Biochemist: The target is dimethylmenaquinone methyltransferase from Halobacteria, possibly just one domain of it: METLASDIEPVHSDCTFAGTVRTVVLDPSALWAPVQTLDTAHEDEVLVVDTNDNVEEAVWGELLSTYATAIGVRGMVTNGAVRDIAGVRDLGFPVFARAVTPHGPSGRDEVERNVPVTVGGTSIDSGDVLVGDESGVVAINRDAVEEVTTAAETVARTEREVDRLIDEGQSLEGAFDDAGMD

The starting design is a 74-residue minibinder: SEEEARETAEQIQTVKALIRRLLKQAREVDEELKEDDLDDEEREAKIEKLYSILEELLKALKRLVALKRKRRRQ

Co-folded model of the target and the binder:
Amino acid sequence: METLASDIEPVHSDCTFAGTVRTVVLDPSALWAPVQTLDTAHEDEVLVVDTNDNVEEAVWGELLSTYATAIGVRGMVTNGAVRDIAGVRDLGFPVFARAVTPHGPSGRDEVERNVPVTVGGTSIDSGDVLVGDESGVVAINRDAVEEVTTAAETVARTEREVDRLIDEGQSLEGAFDDAGMD
Amino acid sequence: SEEEARETAEQIQTVKALIRRLLKQAREVDEELKEDDLDDEEREAKIEKLYSILEELLKALKRLVALKRKRRRQ
């Protein structure tokens, strides 16, 4: 279990997520790269985007956050830059980044998926679990998951029950009470 | 009500169909942009077309998010 470096920061105050990692290595590309980033993402995943610490152009913004929200992706984490912070905050989509910039993509079209990455000084693979809140991001590699899984299965079952109750129109506070958060 | 929930579900399906069409169009333009034989004018025109598609995609995605949130309240 490793904590990502503190220069990977939430871009708004409501950034809380947990999910299974899908990694992407991305040099910023022209206009399609944002959609290509989500091409293989699935519900309940978290995207980890490795820009090799390039912060000169944004690799994420409102379009990708809206798309990710619509398909059930739980958040994204990058060692790069992002933009459209007001729109991302209004949407409520969790984004953790090293920088914020208005500058858009420069037109390079290179994407690698599901390869090991290093983000926030931490080696991260697809299949790892990331958990993030206002204090930062913690990575749990899949080799360690079995030791954590007994406690995490109890927490995840409770979280899924809370999510189900929210879908039934209950308040978040009421959903916690019904799920019996022990 | 049941009628409101049915209407929302129908609107969701309509917006999903639009999103699928827009994604297909954007992918097609993106593939055309990879061609080596485009001159600068052709490339600029395709980039403008892609921007237009992405603007419509954002509108459709925002509507889908709003509809899914409305369904949860019903």

Where do they meet?

Structural biologist: At a mostly helical site. The target offers hydrophobic side chains such as Leu31, Trp32, Leu63, Tyr67 and Ala70, with acidic Asp39 and Glu62 alongside. The binder covers them with two helices. All the structures and binding effects here are computed, so they may be mistaken.

Biochemist: Each step modifies the parent, the best design so far. Take Leu64His, where the binder's second helix rests against the target's Ala70.

Structural biologist: That is predicted to be very harmful, and the variant has no reliable placement on the target. Alanine's methyl group probably suits leucine better than a polar imidazole ring.

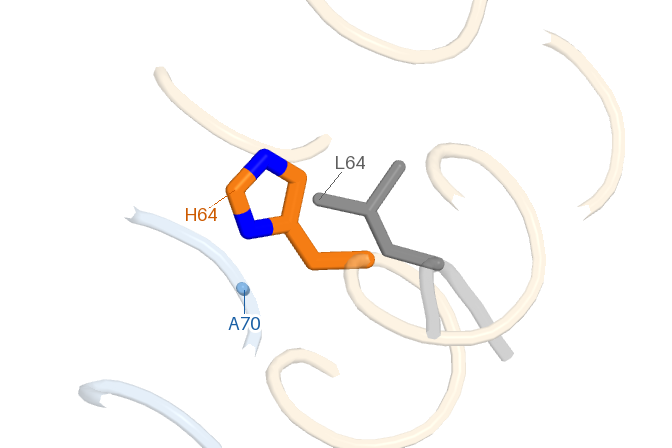
Leu64His beside the target's Ala70, with the old side chain gray, the new one orange and target residues blue. In every panel, a dashed line is a polar contact in that particular model; a bond that most other predictions lack is treated as absent in the text.

Biochemist: What about Leu54Met? That second-helix leucine touches the target's Leu31, Trp32 and Leu63.

Structural biologist: The variant is predicted to bind more tightly and becomes the parent. Methionine keeps Trp32 and Leu63 but leaves Leu31. Elsewhere, the backbone of binder Leu33 gains a hydrogen bond to target Arg108, though binder Arg43 also nears that like charge. A flexible, unbranched side chain may fit this patch more easily.

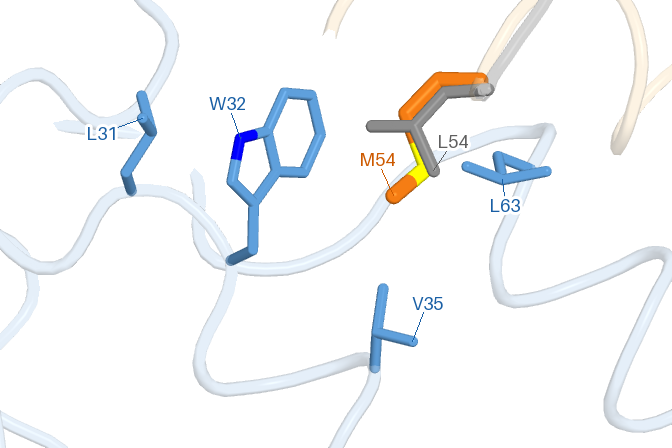
Leu54Met with the target's Leu31, Trp32, Val35 and Leu63.

Biochemist: Farther along that helix, Lys68 hydrogen-bonds to the backbone of target Ala70. How does Lys68Glu fare?

Structural biologist: It is predicted to bind much more weakly. Glutamate finds no lasting partner, the binder shifts, and its Leu33 and Lys34 lose contact with target Arg108. Lysine can donate a hydrogen bond to a backbone carbonyl and a carboxylate cannot, which likely matters here.

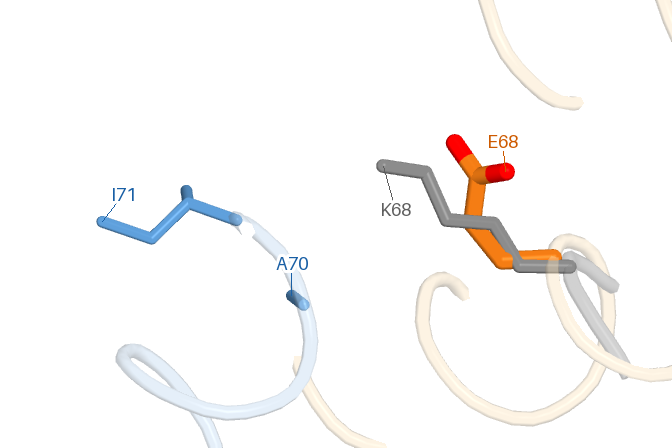
Lys68Glu with the target's Ala70 and Ile71.

Biochemist: Leu57, also in the second helix, lies against target Leu63. What does Leu57Phe do?

Structural biologist: The replacement is predicted to be strongly harmful, leaving the binding arrangement uncertain. Phenylalanine is hydrophobic too, but its rigid ring may not fit leucine's space.

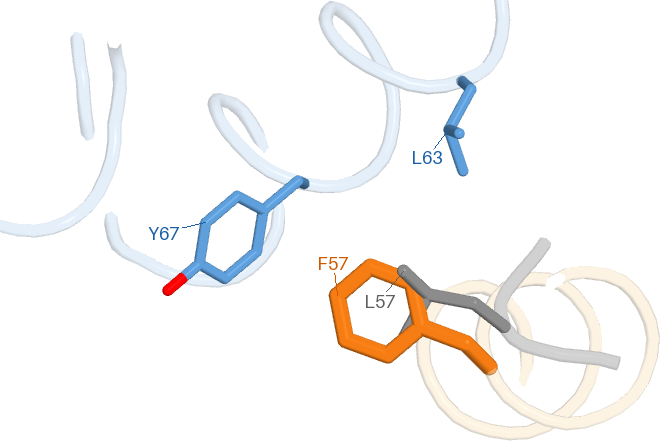
Leu57Phe with the target's Leu63 and Tyr67.

Biochemist: And Leu57Ile, at that same contact with Leu63?

Structural biologist: It too is predicted to bind far more weakly, with no trustworthy arrangement. Isoleucine matches leucine in size but branches nearer the backbone, so shape seems to count as well as bulk.

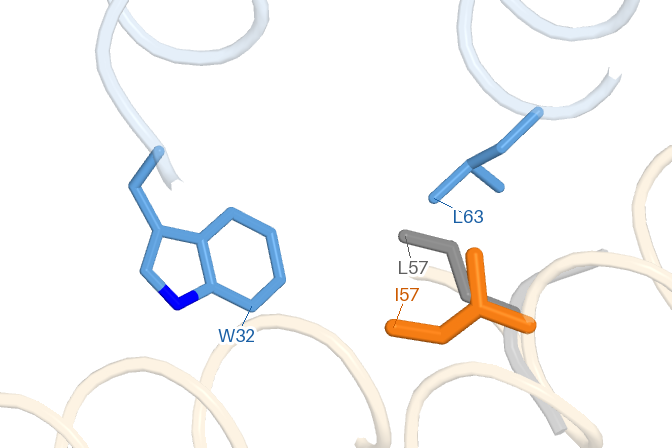
Leu57Ile with the target's Trp32 and Leu63.

Biochemist: Earlier in that helix, the parent's Leu50 touches target Trp32. What happens with Leu50Ile?

Structural biologist: This one is predicted to be harmless, with no real gain, so the parent stays. The binder shifts, isoleucine meets target Leu31 instead, and binder Lys34 loses its backbone hydrogen bond to target Arg108. One hydrophobic contact may stand in for the other.

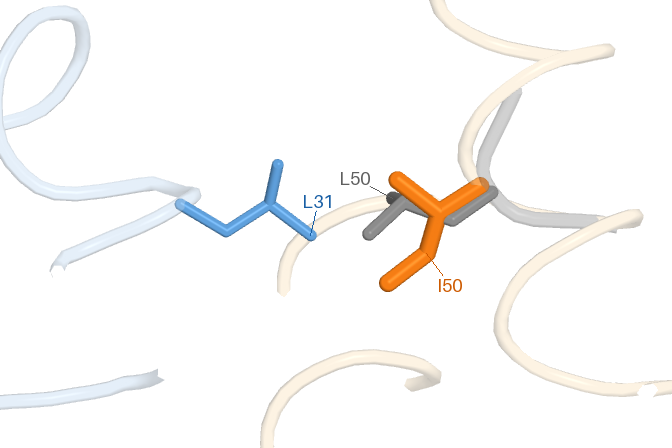
Leu50Ile with the target's Leu31, the old binder overlaid on the new pose.

Biochemist: The binder's loop residue Asp36 forms a salt bridge with target Arg108. What about Asp36Glu?

Structural biologist: Predicted binding is about the same. The longer acid holds no lasting contact, the binder moves, and its Leu33 and Lys34 lose their backbone hydrogen bonds to Arg108. Those links apparently contribute little.

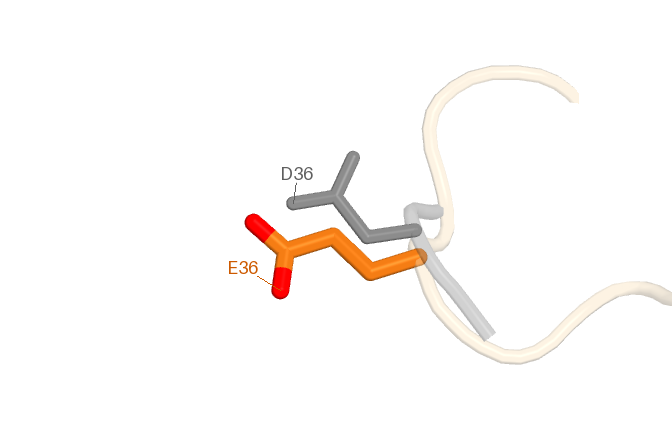
Asp36Glu, the old binder overlaid on the new pose, with no target residue near enough to draw.

Biochemist: Arg69, late in the binder's second helix, hydrogen-bonds to the backbone of target Leu91. How does Arg69Phe do?

Structural biologist: It is predicted to be very harmful, and where the binder sits becomes unclear. Phenylalanine cannot donate that hydrogen bond, and it puts a nonpolar ring where a charged group was. Either could contribute.

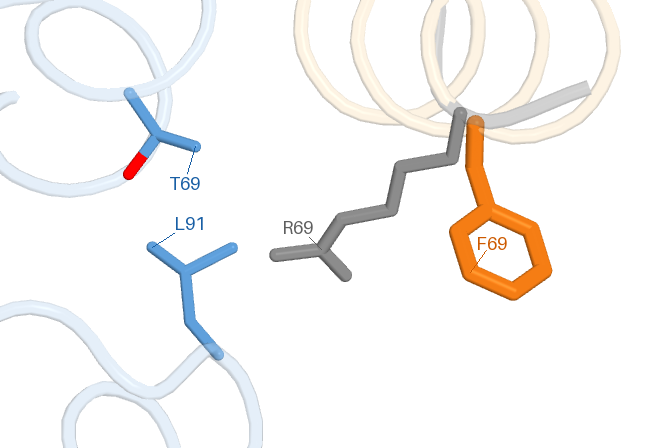
Arg69Phe with the target's Thr69 and Leu91, the variant overlaid on the earlier design's pose.

Biochemist: In the first helix, Lys34 leans on target Arg108 and hydrogen-bonds to it through its backbone. And Lys34Gln?

Structural biologist: The replacement is predicted to be neutral. Glutamine still leans on Arg108, but the backbone hydrogen bonds from binder positions 33 and 34 go, as does binder Arg43's approach to that like charge. Lysine's charge seems dispensable here.

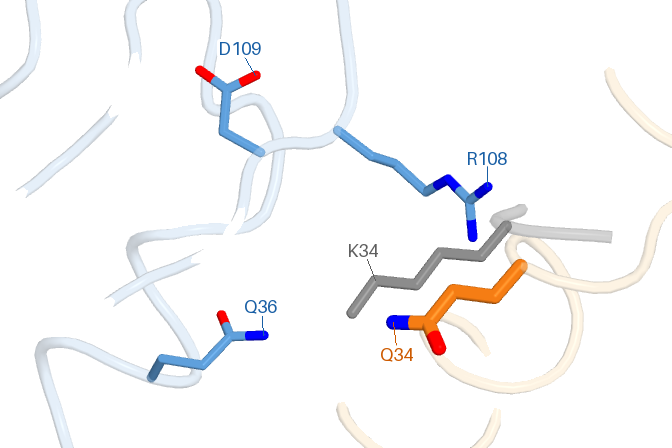
Lys34Gln with the target's Gln36, Arg108 and Asp109.

Biochemist: A turn earlier, the binder's Asp30 sits against target Trp32. What comes of Asp30Tyr?

Structural biologist: The variant is predicted to bind much more weakly and has no dependable placement. An aromatic ring can pair well with tryptophan, but perhaps there is too little room here.

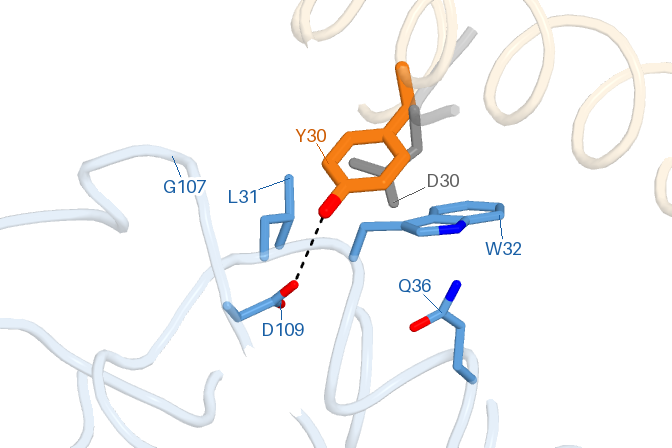
Asp30Tyr with the target's Leu31, Trp32, Gln36, Gly107 and Asp109.

Biochemist: Return to Arg69 and its hydrogen bond to the backbone of target Leu91. What about Arg69Gln?

Structural biologist: That is predicted to be harmful, though less so than phenylalanine. Glutamine makes no persistent contact. It can donate hydrogen bonds, but it is shorter and uncharged, so both replacements suggest that arginine's reach or charge matters.

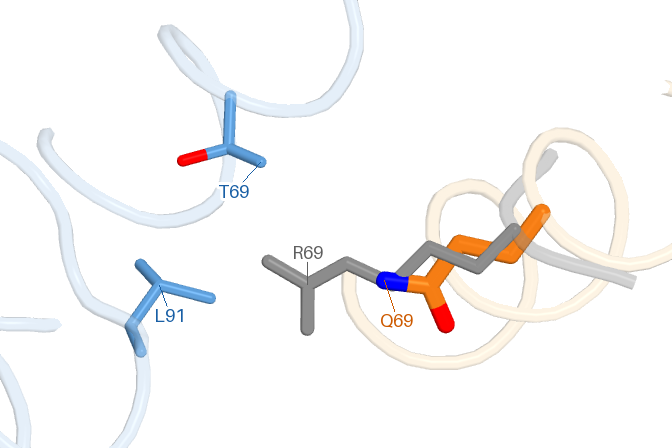
Arg69Gln with the target's Thr69 and Leu91.

Biochemist: Arg27, in the first helix, forms a salt bridge with target Asp39. What does Arg27Asp do?

Structural biologist: It is predicted to bind far more tightly, and this is the new parent, carrying Met54 with it. The salt bridge goes, the binder shifts, and aspartate hydrogen-bonds to target Trp32, whose ring NH is a natural donor for a carboxylate. Binder Tyr51 also comes against target Leu31. The new seating may be worth more than the lost bridge.

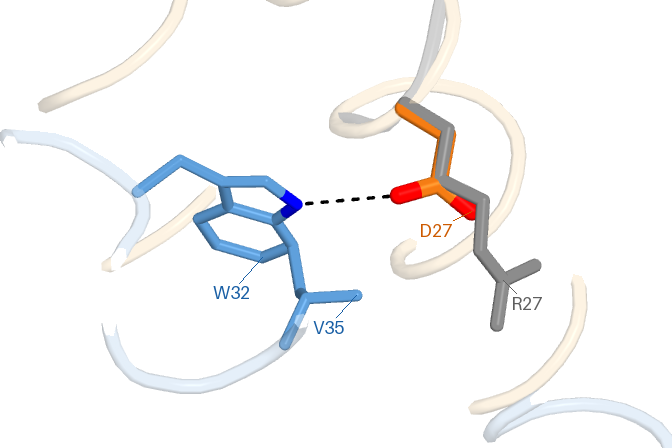
Arg27Asp with the target's Trp32 and Val35, the old binder overlaid on the new pose.

Biochemist: So Tyr51, in the second helix, now touches target Leu31. What about Tyr51Lys?

Structural biologist: It is predicted to be harmless but no improvement. The binder shifts, and lysine still touches Leu31, presumably through the hydrocarbon part of its side chain. The ring appears unnecessary.

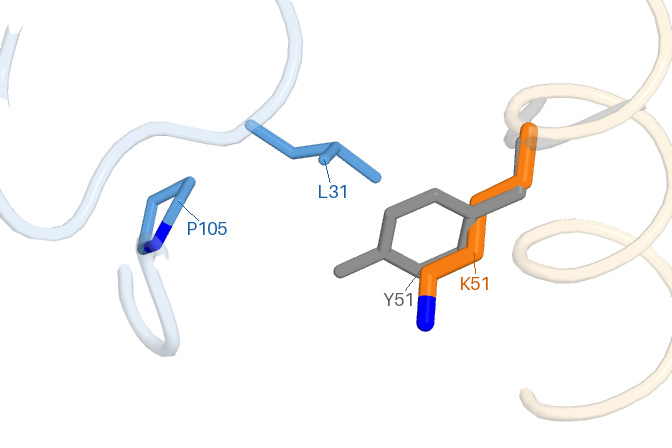
Tyr51Lys with the target's Leu31 and Pro105.

Biochemist: The first helix's Ala26 rests on target Trp32. How does Ala26Gly fare?

Structural biologist: This replacement is predicted to be helpful and joins Asp27 and Met54 in the parent. Glycine only grazes Trp32, and it usually destabilizes helices, so the contacts don't explain the gain. Losing the methyl group might give the tryptophan more room.

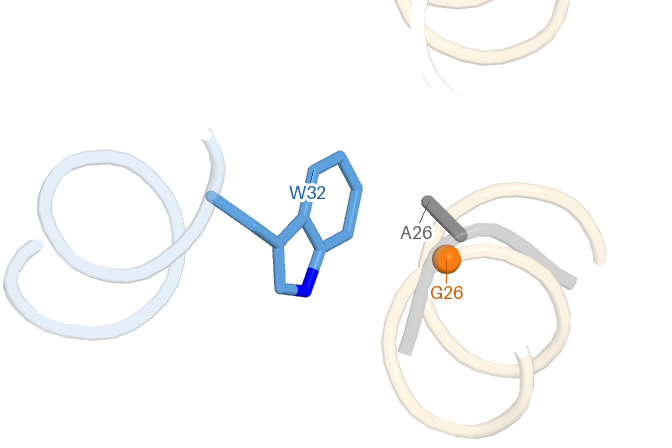
Ala26Gly with the target's Trp32.

Biochemist: In this parent, Leu57 touches both Trp32 and Leu63 of the target. What happens with Leu57Trp?

Structural biologist: Much weaker binding is predicted. Tryptophan reaches the target's Val35, Leu63 and Tyr67 but leaves Trp32. Binder Leu23 loses target Tyr67, binder Leu58 loses target Glu62, and binder Asp27 draws away from the like charge of target Asp39. The big ring probably disrupts its neighbours' fit. As with phenylalanine and isoleucine, hydrophobicity alone seems insufficient.

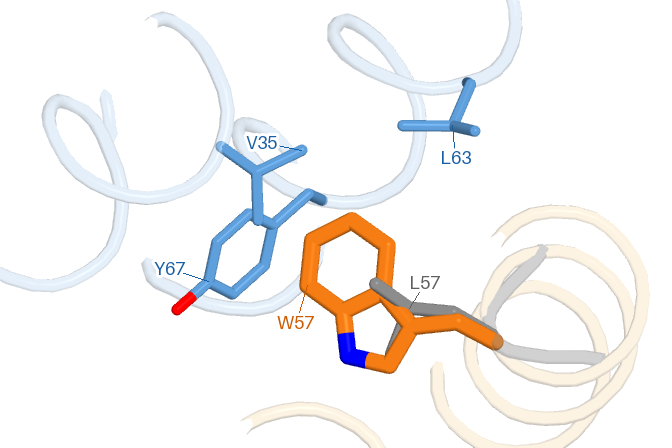
Leu57Trp with the target's Val35, Leu63 and Tyr67, the old binder overlaid on the new pose.

Biochemist: Leu50 now contacts the target's Leu31 and Trp32. And Leu50Met?

Structural biologist: The effect is predicted to be neutral, so leucine stays. Methionine keeps both contacts. Together with the isoleucine result, that suggests this position accepts medium-sized hydrophobic side chains of different shapes.

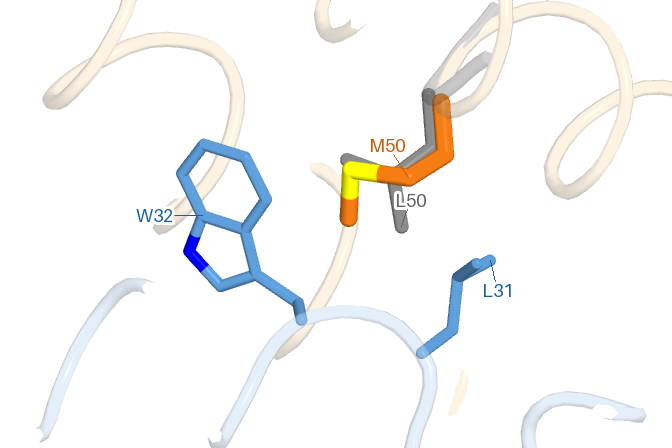
Leu50Met with the target's Leu31 and Trp32.

Biochemist: Glu35, in the binder's loop, has no regular partner on the target. What about Glu35Ala?

Structural biologist: It is predicted to be harmless and isn't kept. Alanine has no partner either, so there is probably little to gain or lose.

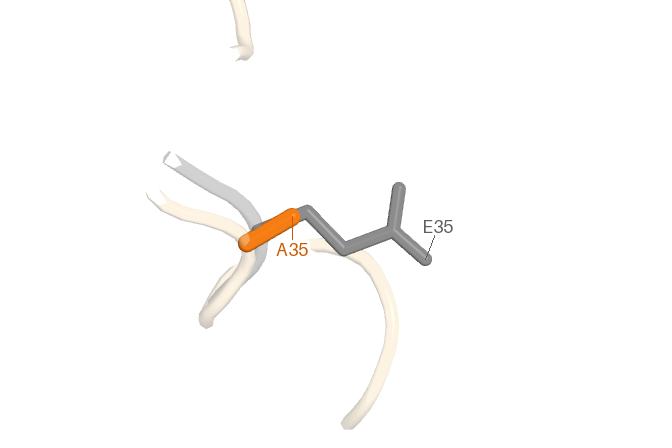
Glu35Ala, with no target residue near enough to draw.

Biochemist: Back at Tyr51, which lies against target Leu31, what does Tyr51Asn do?

Structural biologist: Predicted binding hardly changes, and tyrosine stays. Asparagine only brushes Leu31, which suggests that this contact adds little and is unlikely to account for the gain from Arg27Asp.

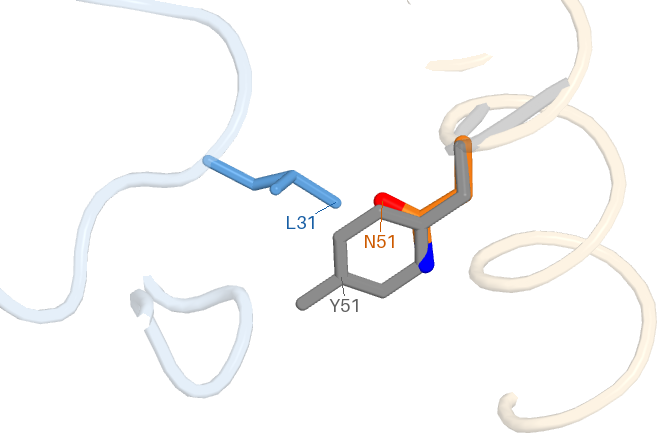
Tyr51Asn with the target's Leu31, the old binder overlaid on the new pose.

Biochemist: Which design comes out best overall?

Structural biologist: The one carrying Ala26Gly, Arg27Asp and Leu54Met. It is predicted to bind far more tightly than the starting design, and its interface is modelled with confidence. Its sequence is: SEEEARETAEQIQTVKALIRRLLKQGDEVDEELKEDDLDDEEREAKIEKLYSIMEELLKALKRLVALKRKRRRQ

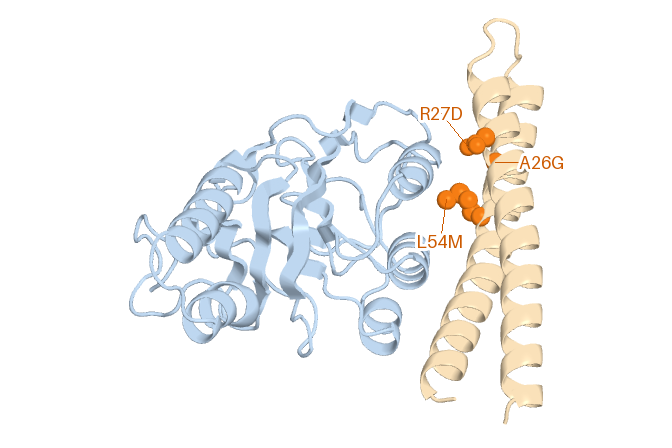
The whole final complex, with the target pale blue, the binder pale orange and the side chains that differ from the start as orange spheres.

Biochemist: So what does this target want from a binder?

Structural biologist: The predictions favor a closely fitted hydrophobic face over the target's Leu31, Trp32, Leu63, Tyr67 and Ala70. On the binder, that means methionine at 54, leucine at 57 and 64, and a medium-sized hydrophobic residue at 50. Binder Leu23, Leu58, Leu61 and Val65 extend that face, and Lys62 pairs with target Glu62, though no step tests them.

Around target Trp32, they favor small binder residues: Gly26, Asp30 and Asp27, which in the final model hydrogen-bonds to the target's Trp32 and Gln36 despite the nearby Asp39. At the far end, they favor long, positive donors, Lys68 and Arg69, reaching the target backbone at Ala70 and Leu91.

Binder positions 34, 35, 36 and 51 look tolerant. The replacements predicted to be worth avoiding are aromatic rings at 30, 57 and 69, isoleucine at 57, histidine at 64, glutamate at 68 and glutamine at 69.